# Fitting an antibody to a DUF2442 protein

The surface this antibody Fv covers combines hydrophobic side chains on short helices with acidic residues in and around a strand. It belongs to a DUF2442 domain-containing protein from unclassified Candidatus Hydrogenedentes.

Target: MIRIVEAKAHDDYTVSLVFEDGVQGVVDLSHLKDKGLFHAWSDKTFFLSLQLGGDGALRWGEDIEICPDALYLRVTGKTPEDLFSIPIPETTHA

Starting antibody: VH: EVQLLESGGGLVQPGGSLRLSCAASGFYLFLGKVMWVRQAPGKGLEWVSGIKGSSRPPVYADSVKGRFTISRDNSKNTLYLQMNSLRAEDTAVYYCAYTDPYSVDSDISGIWGQGTMVTVSS VL: DIQMTQSPSTLSASVGDRVTITCRASQSVRSSLAWYQQKPGKAPKLLIYKASYLESGVPSRFSGSGSGTEFTLTISSLQPDDFATYYCQQDRYGSTFGQGTKVEIK

A model of the two together, with the target as the first chain:
């Protein structure tokens, strides 16, 4: 598993990330603020209160958590196949 | 076109072992929370075990601690339940389930398999 | 393990009735509670997550409320498709399902 070792939230709904392998980048999370429990990010002070959990996940309060692997894919542009050497899921019908 | 497919159930004697598998298609298991839930014939749902995040340790119901082991193989996109020291009260349909309310790619929520039957009888 | 107690255990109702099911936790689970519907021979179906958020594709007649130790699932106008068994689940401390509430035709 690839862990986040540093994280900073910014008031434009972006987050600067450093991963344990040295990969760095910025992800834009603004598209989530209208979805379900992420609606809490409408309070920017709450969004800026981002904490890095001991398990390397991003956390806001007690209820909001984002998986580091998903963020690593966003930062690097890699696919899950590249990251875990797993087959591309079949999406054979639309 | 997302689905979970359980397999590995069957008839086993008390004290025996089984390994259940849950294969995911159309999405990636590591993007969310996974669990095993069982249901004895004619009874309610009982949570067995789960993995709540990619870096968080597995958790277990008290009734199965020390006997069951949940694991996830991301390279095979498959969840497992190793069941040892089986007892008659472990007889149930075993479901795997997935939830990703915290995933960045969160168009997928609340997916359950169809279940696999485990019968523990003498 | 946290105890989850649902009431009533069985409920008789007619089409069009407002149905209320409650779930009580032995200690606070904050908002970490889900509601499921299950029909005989089928896997459970998620209705409500985080106490009050409606799962995609679930009819708006379903709603959830509560936090801490007391939670409610409401069906505003019962439909024929809603006769089923309903379960709450906490997932703050391991996880625990309630014992279920069977909603039957009166």
């Amino acid at each position: 598993m690839i862990r986040i070792v540093e994280a900073k939230a910014h008031d434009d709904y972006t987050v600067s990330l450093v991963f344990e392998d040295g990969v760095q980048g910025v992800v834009d999370l603004s598209h989530l603020k209208d979805k379900g429990l992420f609606h809490a990010w409408s309070d920017k002070t709450f969004f800026l209160s981002l904490q890095l959990g001991g398990d390397g996940a991003l956390r806001w309060g007690e209820d909001i958590e984002i998986c580091p692997d998903a963020l690593y894919l966003r930062v690097t542009g890699k696919t899950p196949e590249d990251l875990f050497s797993i087959p591309i899921p079949e999406t054979t019908h639309a | 076109e997302v689905q979970l497919l359980e397999s590995g159930g069957g008839l086993v004697q008390p004290g025996g072992s089984l390994r259940l598998s849950c294969a995911a298609s159309g999405f990636y298991l590591f993007l969310g929370k996974v669990m095993w839930v069982r249901q004895a014939p004619g009874k309610g749902l009982e949570w067995v075990s789960g993995i709540k995040g990619s870096s968080r340790p597995p958790v277990y119901a008290d009734s199965v601690k020390g006997r069951f082991t949940i694991s996830r193989d991301n390279s095979k996109n498959t969840l497992y339940l190793q069941m040892n020291s089986l007892r008659a009260e472990d007889t149930a349909v075993y479901y795997c389930a997935y939830t990703d309310p915290y995933s960045v790619d969160s168009d997928i929520s609340g997916i359950w398999g169809q279940g696999t039957m485990v019968t523990v009888s003498s | 393990d946290i105890q989850m107690t649902q009431s009533p255990s069985t409920l008789s109702a007619s089409v069009g009735d407002r149905v209320t099911i409650t779930c009580r936790a032995s200690q606070s689970v904050r908002s970490s509670l889900a509601w499921y519907q299950q029909k005989p021979g089928k896997a459970p179906k998620l209705l409500i997550y985080k106490a009050s958020y409606l799962e995609s594709g679930v009819p708006s007649r379903f709603s959830g409320s509560g936090s801490g130790t007391e939670f409610t699932l409401t069906i505003s106008s019962l439909q024929p498709d809603d006769f089923a068994t309903y379960y709450c689940q906490q997932d703050r401390y391991g996880s625990t399902f309630g014992q279920g509430t069977k909603v039957e035709i009166k």

Every structure and binding outcome here is a computational prediction, not a measurement. Residues are numbered sequentially along each chain, and each trial is compared with its parent, the best design so far.

## Trial 1

Would heavy-chain Y102A make a stronger or a weaker candidate?

Neither; it is predicted to be about equivalent, so the parent stays. This CDR-H3 tyrosine rests against target L37 and E65 and hydrogen-bonds to the target D63 backbone. Alanine only grazes the surface, but heavy-chain V104 gains contact with target L32, which may compensate.

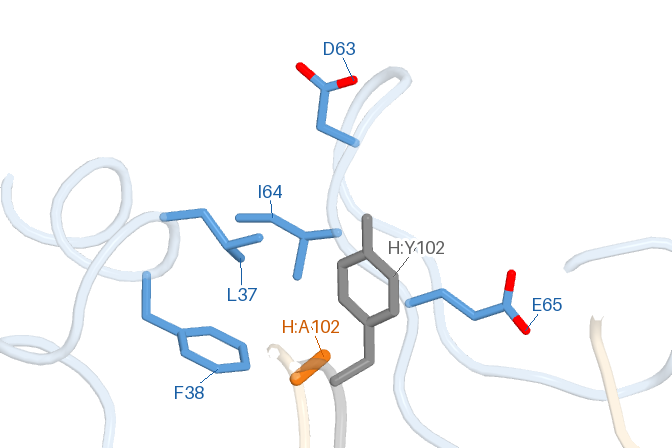
Heavy-chain Y102A near target L37, D63 and E65, with the old side chain gray, the new one orange and target residues blue. Throughout, dashed lines are the polar contacts of just the one model drawn; the description keeps to bonds found in a majority of the models.

## Trial 2

How do heavy-chain D107K and light-chain Y53F affect recognition?

Predicted recognition suffers, and both are dropped. The CDR-H3 aspartate brushes target K35, while the CDR-L2 tyrosine covers target G36 and L37. The variant cannot be placed reliably; repulsion between lysines and loss of the tyrosine hydroxyl are both possible causes.

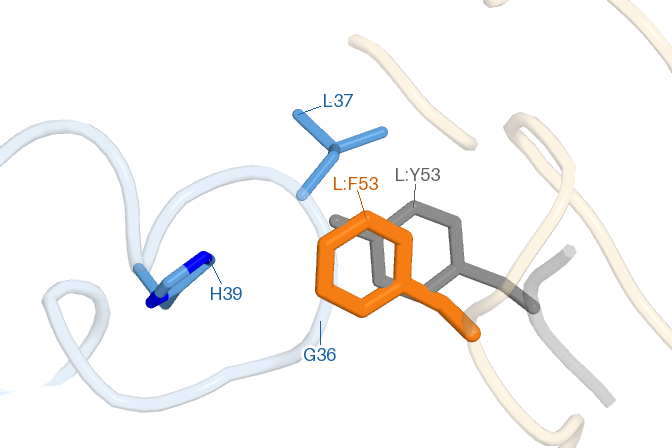
Light-chain Y53F with target G36, L37 and H39.

## Trial 3

What does heavy-chain S54R do to binding strength?

Computed binding strength increases, making this the parent. Serine in CDR-H2 contacts only target M1. Arginine also reaches target P68, hydrogen-bonds to the target I2 backbone and forms a salt bridge with target D69. Its length and positive charge appear to suit this acidic spot.

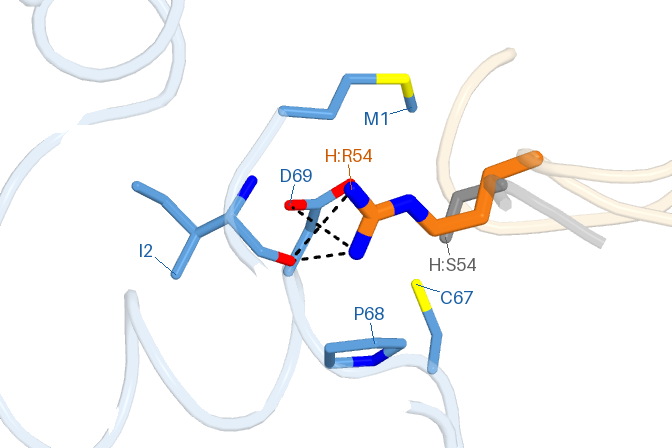
Heavy-chain S54R with target M1, I2, P68 and D69.

## Trial 4

Would heavy-chain R54K with light-chain Y53S bind more or less strongly?

Far less strongly, the prediction suggests, so the parent stays. No dependable binding arrangement emerges. Lysine keeps the charge facing target D69 but lacks arginine's branched hydrogen-bonding tip, while serine removes the ring covering target G36 and L37. Either could be responsible.

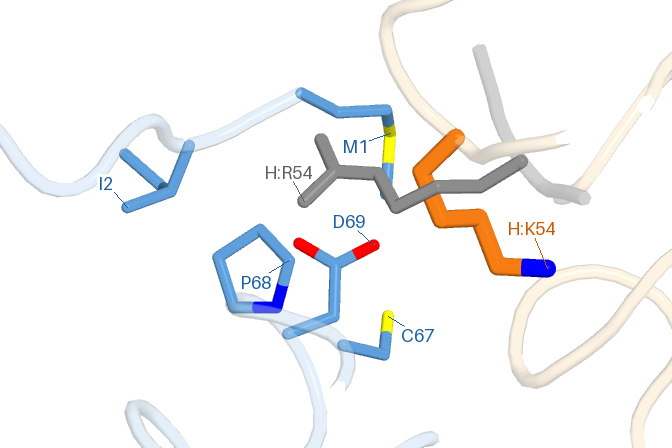
Heavy-chain R54K with target M1, I2 and D69.

## Trial 5

What happens to recognition with heavy-chain R54I and D107S?

Modelled recognition suffers badly, and neither is kept. Isoleucine cannot form arginine's salt bridge with target D69, and serine removes a negative charge near target K35. Poorer charge matching is plausible, though the variant's placement is too uncertain to show it.

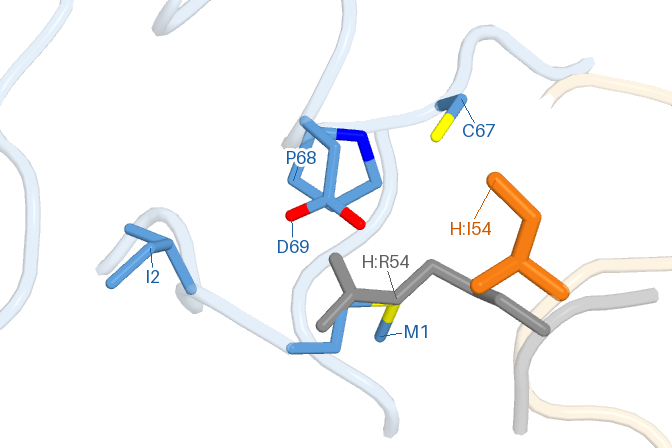
Heavy-chain R54I with target M1, I2 and D69.

## Trial 6

How does heavy-chain Y102K change binding strength?

Predicted strength falls sharply, so tyrosine stays. Its contacts span target L37 and D63 through E65, whereas the lysine variant has no trustworthy placement. Since alanine is tolerated, losing the ring seems an insufficient explanation. A charge beside target L37 may be costly despite the nearby acids.

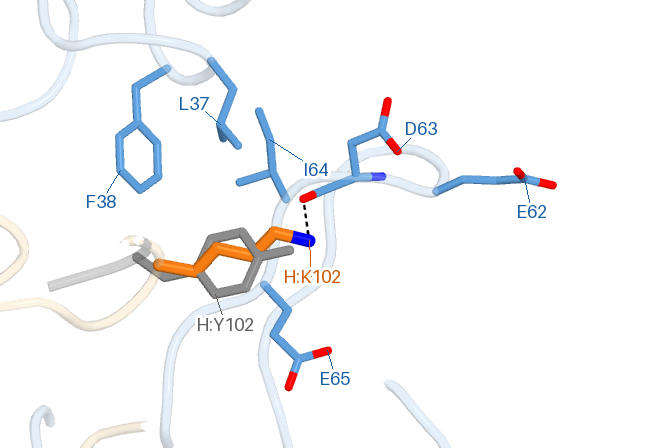
Heavy-chain Y102K with target L37, D63, I64 and E65.

## Trial 7

Would heavy-chain S55G with V104I make a stronger or a weaker candidate?

Stronger, by prediction, and both carry forward. Glycine in CDR-H2 gives up serine's contact with target D55. Isoleucine in CDR-H3 keeps valine's contacts with target H31, L32 and I66 and adds target A70 and R74. Fuller hydrophobic packing may help, although glycine's contribution cannot be separated.

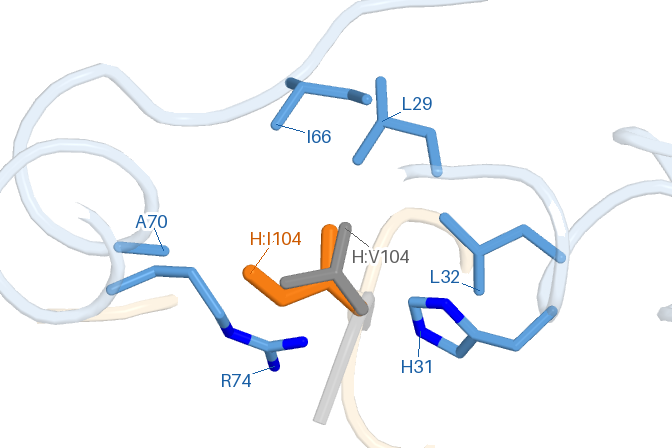
Heavy-chain V104I with target H31, L32, I66, A70 and R74.

## Trial 8

How well is the target recognised after heavy-chain P101Y and I104H?

Less well in the model, so the parent stays. Tyrosine, like the CDR-H3 proline, only skims the target. The more polar histidine keeps target L32 and gains F38 but loses isoleucine's other partners. The antibody shifts, and heavy-chain Y102 loses its hydrogen bond to target D63. Either substitution could unsettle the loop.

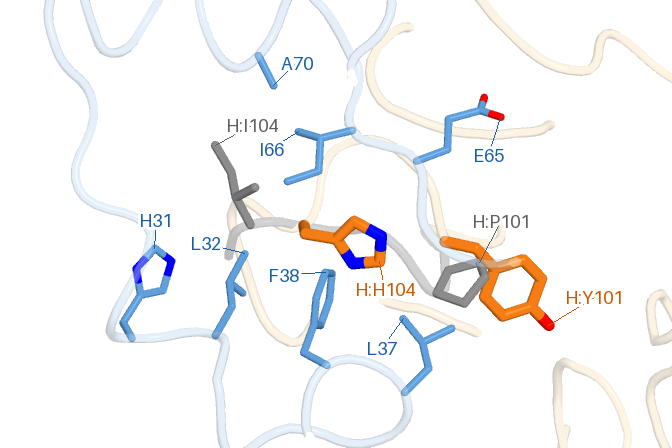
Heavy-chain I104H and P101Y with target L32, F38, E65 and I66.

## Trial 9

What is the impact of heavy-chain L31F and P101Y on binding strength?

Expected strength decreases, and both are discarded. In CDR-H1, leucine contacts target A70, and phenylalanine adds target D69 and L73. Tyrosine again makes only glancing contact. These contacts do not explain the decline, though proline's rigidity may matter.

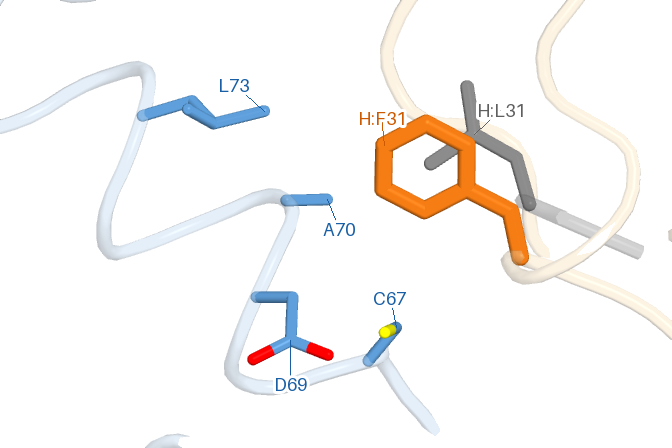
Heavy-chain L31F with target D69, A70 and L73.

## Trial 10

Would heavy-chain V34T with light-chain S32Y strengthen or weaken the candidate?

It is predicted to be stronger and becomes the parent. Neither position, in CDR-H1 and CDR-L1 respectively, holds a lasting target contact before or after. Light-chain K50 gains a salt bridge with target D63, suggesting an indirect effect.

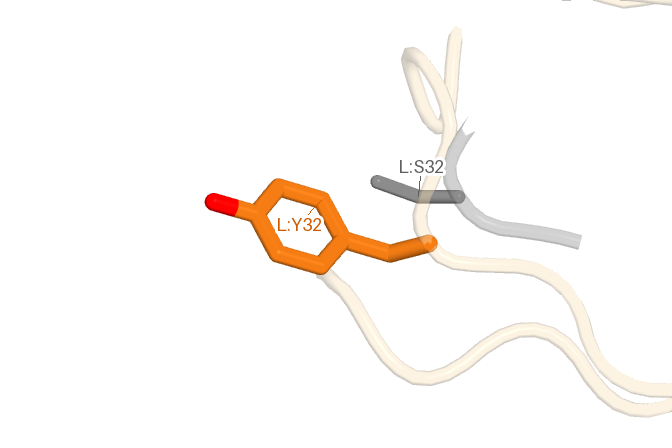
Light-chain S32Y, with no target residue close enough to draw.

## Trial 11

How does heavy-chain S103G affect recognition?

Predicted recognition suffers greatly, so serine stays. Its backbone hydrogen bond with target K35 gives way to a faint contact with target L32. Salt bridges gained elsewhere, to target E65 and K35, do not compensate. Glycine may leave CDR-H3 too flexible.

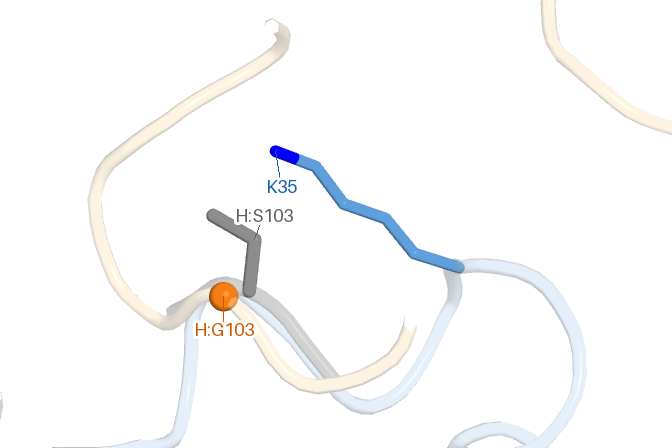
Heavy-chain S103G with target K35.

## Trial 12

What do heavy-chain Y28S and light-chain Y53S do to binding strength?

Computed strength drops steeply, and the parent stays. The CDR-H1 tyrosine lies against target P80, and the light-chain tyrosine against target G36 and L37. With serines, no convincing complex forms. Lost aromatic coverage is a likely cause, but each site's share is unknown.

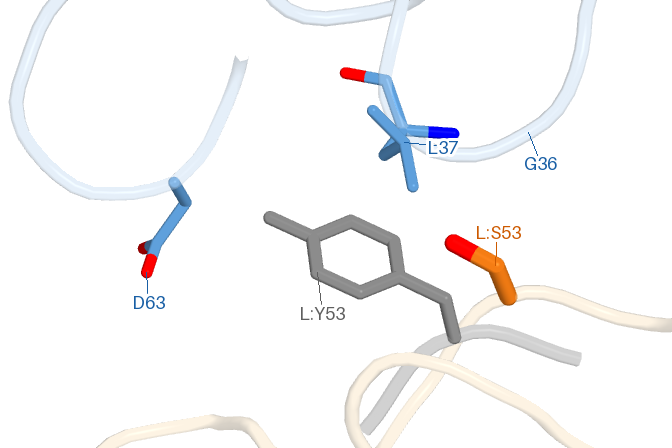
Light-chain Y53S with target G36, L37 and D63.

## Trial 13

Would heavy-chain S106I with S109K be a stronger or a weaker binder?

Stronger, according to the model, and both carry forward. Serine's backbone hydrogen bond from position 106 to target K35 disappears, and neither new CDR-H3 residue steadily contacts the target. Instead, heavy-chain D107 forms a salt bridge with target K35. The loop may present that aspartate better, although salt bridges to target D55 and D63 are lost, as is heavy-chain S103's hydrogen bond.

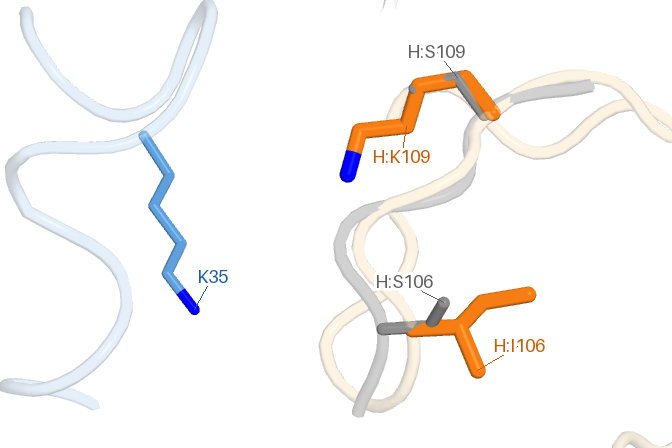
Heavy-chain S106I and S109K with target K35.

## Trial 14

What effect do heavy-chain R54S and T99W have on recognition?

Modelled recognition is far poorer, so neither is kept. Serine loses arginine's salt bridge with target D69 and its packing against target M1, L83 and F84. Position 99 in CDR-H3 makes no lasting contact either way. Trial 3 points to arginine's loss as a cause, though tryptophan may contribute.

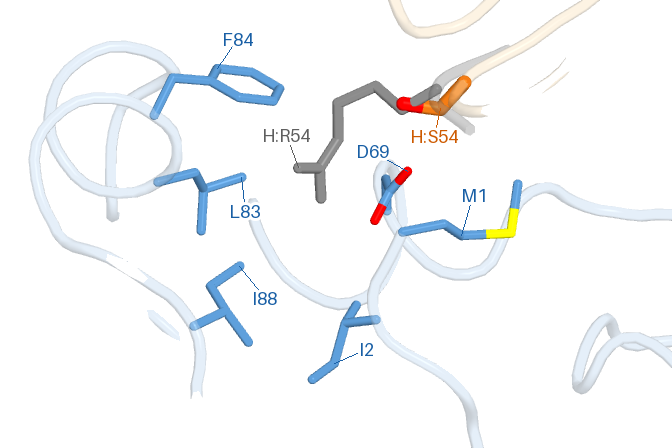
Heavy-chain R54S with target M1, D69, L83 and F84.

## Trial 15

How do heavy-chain P101D and light-chain Y49W alter binding strength?

Predicted strength decreases greatly, and the parent stays. Framework tryptophan retains tyrosine's contact with target L37. Proline brushes that leucine too, whereas aspartate approaches target E65, possibly causing repulsion. The antibody shifts and heavy-chain R54 leaves target L83 and F84; either substitution could drive this.

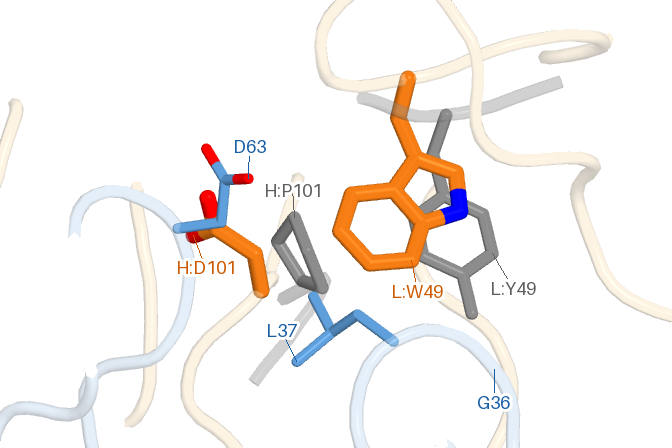
Light-chain Y49W and heavy-chain P101D with target G36, L37 and D63.

## Trial 16

Would heavy-chain L31Y make a stronger or a weaker candidate?

Far weaker, by prediction, so leucine stays. Leucine contacts target D69 and A70, and tyrosine keeps only the latter. Heavy-chain I104 also loses its backbone hydrogen bond with target H31, and heavy-chain D107 its packing against target K35. As trial 9 also hints, a ring may be too bulky here.

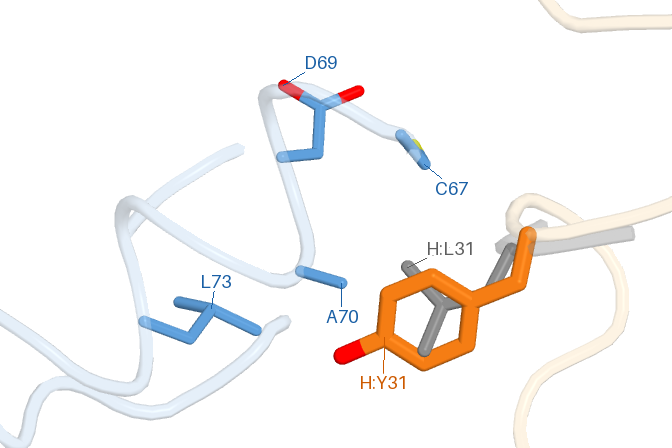
Heavy-chain L31Y with target D69, A70 and L73.

## What this target wants

The best design comes from trial 13 and is predicted to bind far better than the start, with a confidently modelled interface. It carries heavy-chain V34T, S54R, S55G, V104I, S106I and S109K, plus light-chain S32Y.

Final antibody: VH: EVQLLESGGGLVQPGGSLRLSCAASGFYLFLGKTMWVRQAPGKGLEWVSGIKGRGRPPVYADSVKGRFTISRDNSKNTLYLQMNSLRAEDTAVYYCAYTDPYSIDIDIKGIWGQGTMVTVSS VL: DIQMTQSPSTLSASVGDRVTITCRASQSVRSYLAWYQQKPGKAPKLLIYKASYLESGVPSRFSGSGSGTEFTLTISSLQPDDFATYYCQQDRYGSTFGQGTKVEIK

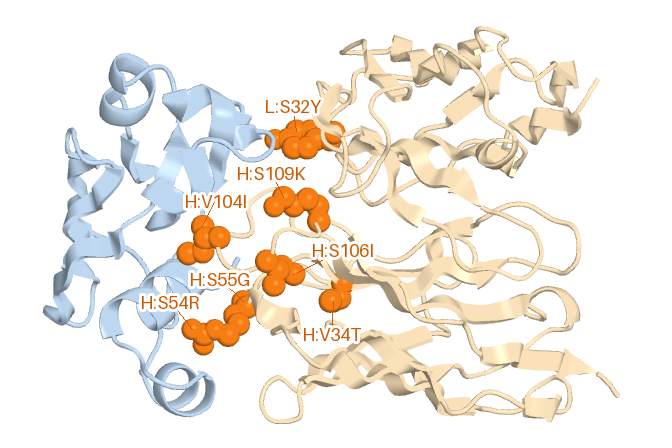
The final complex, with the target pale blue, the antibody pale orange and side chains that differ from the start as orange spheres.

The predictions favor hydrophobic packing supported by matched charges. The clearest preference is arginine at heavy-chain 54, reaching target D69. Heavy-chain D105 and D107 pair with target R74 and K35, and light-chain R30 with target E62.

Aliphatic side chains appear to suit heavy-chain 31 and 104, around target A70. Aromatic heavy-chain Y28 and F30 cover the region around target P80, while light-chain Y49 and Y53 cover target L37. Heavy-chain 102 accepts tyrosine or, in the starting design, alanine.

In the heavy chain, the predictions argue against lysine at 102, glycine at 103 and tyrosine at 31. They also favor keeping heavy-chain P101 and light-chain Y53, although that evidence comes only from paired substitutions.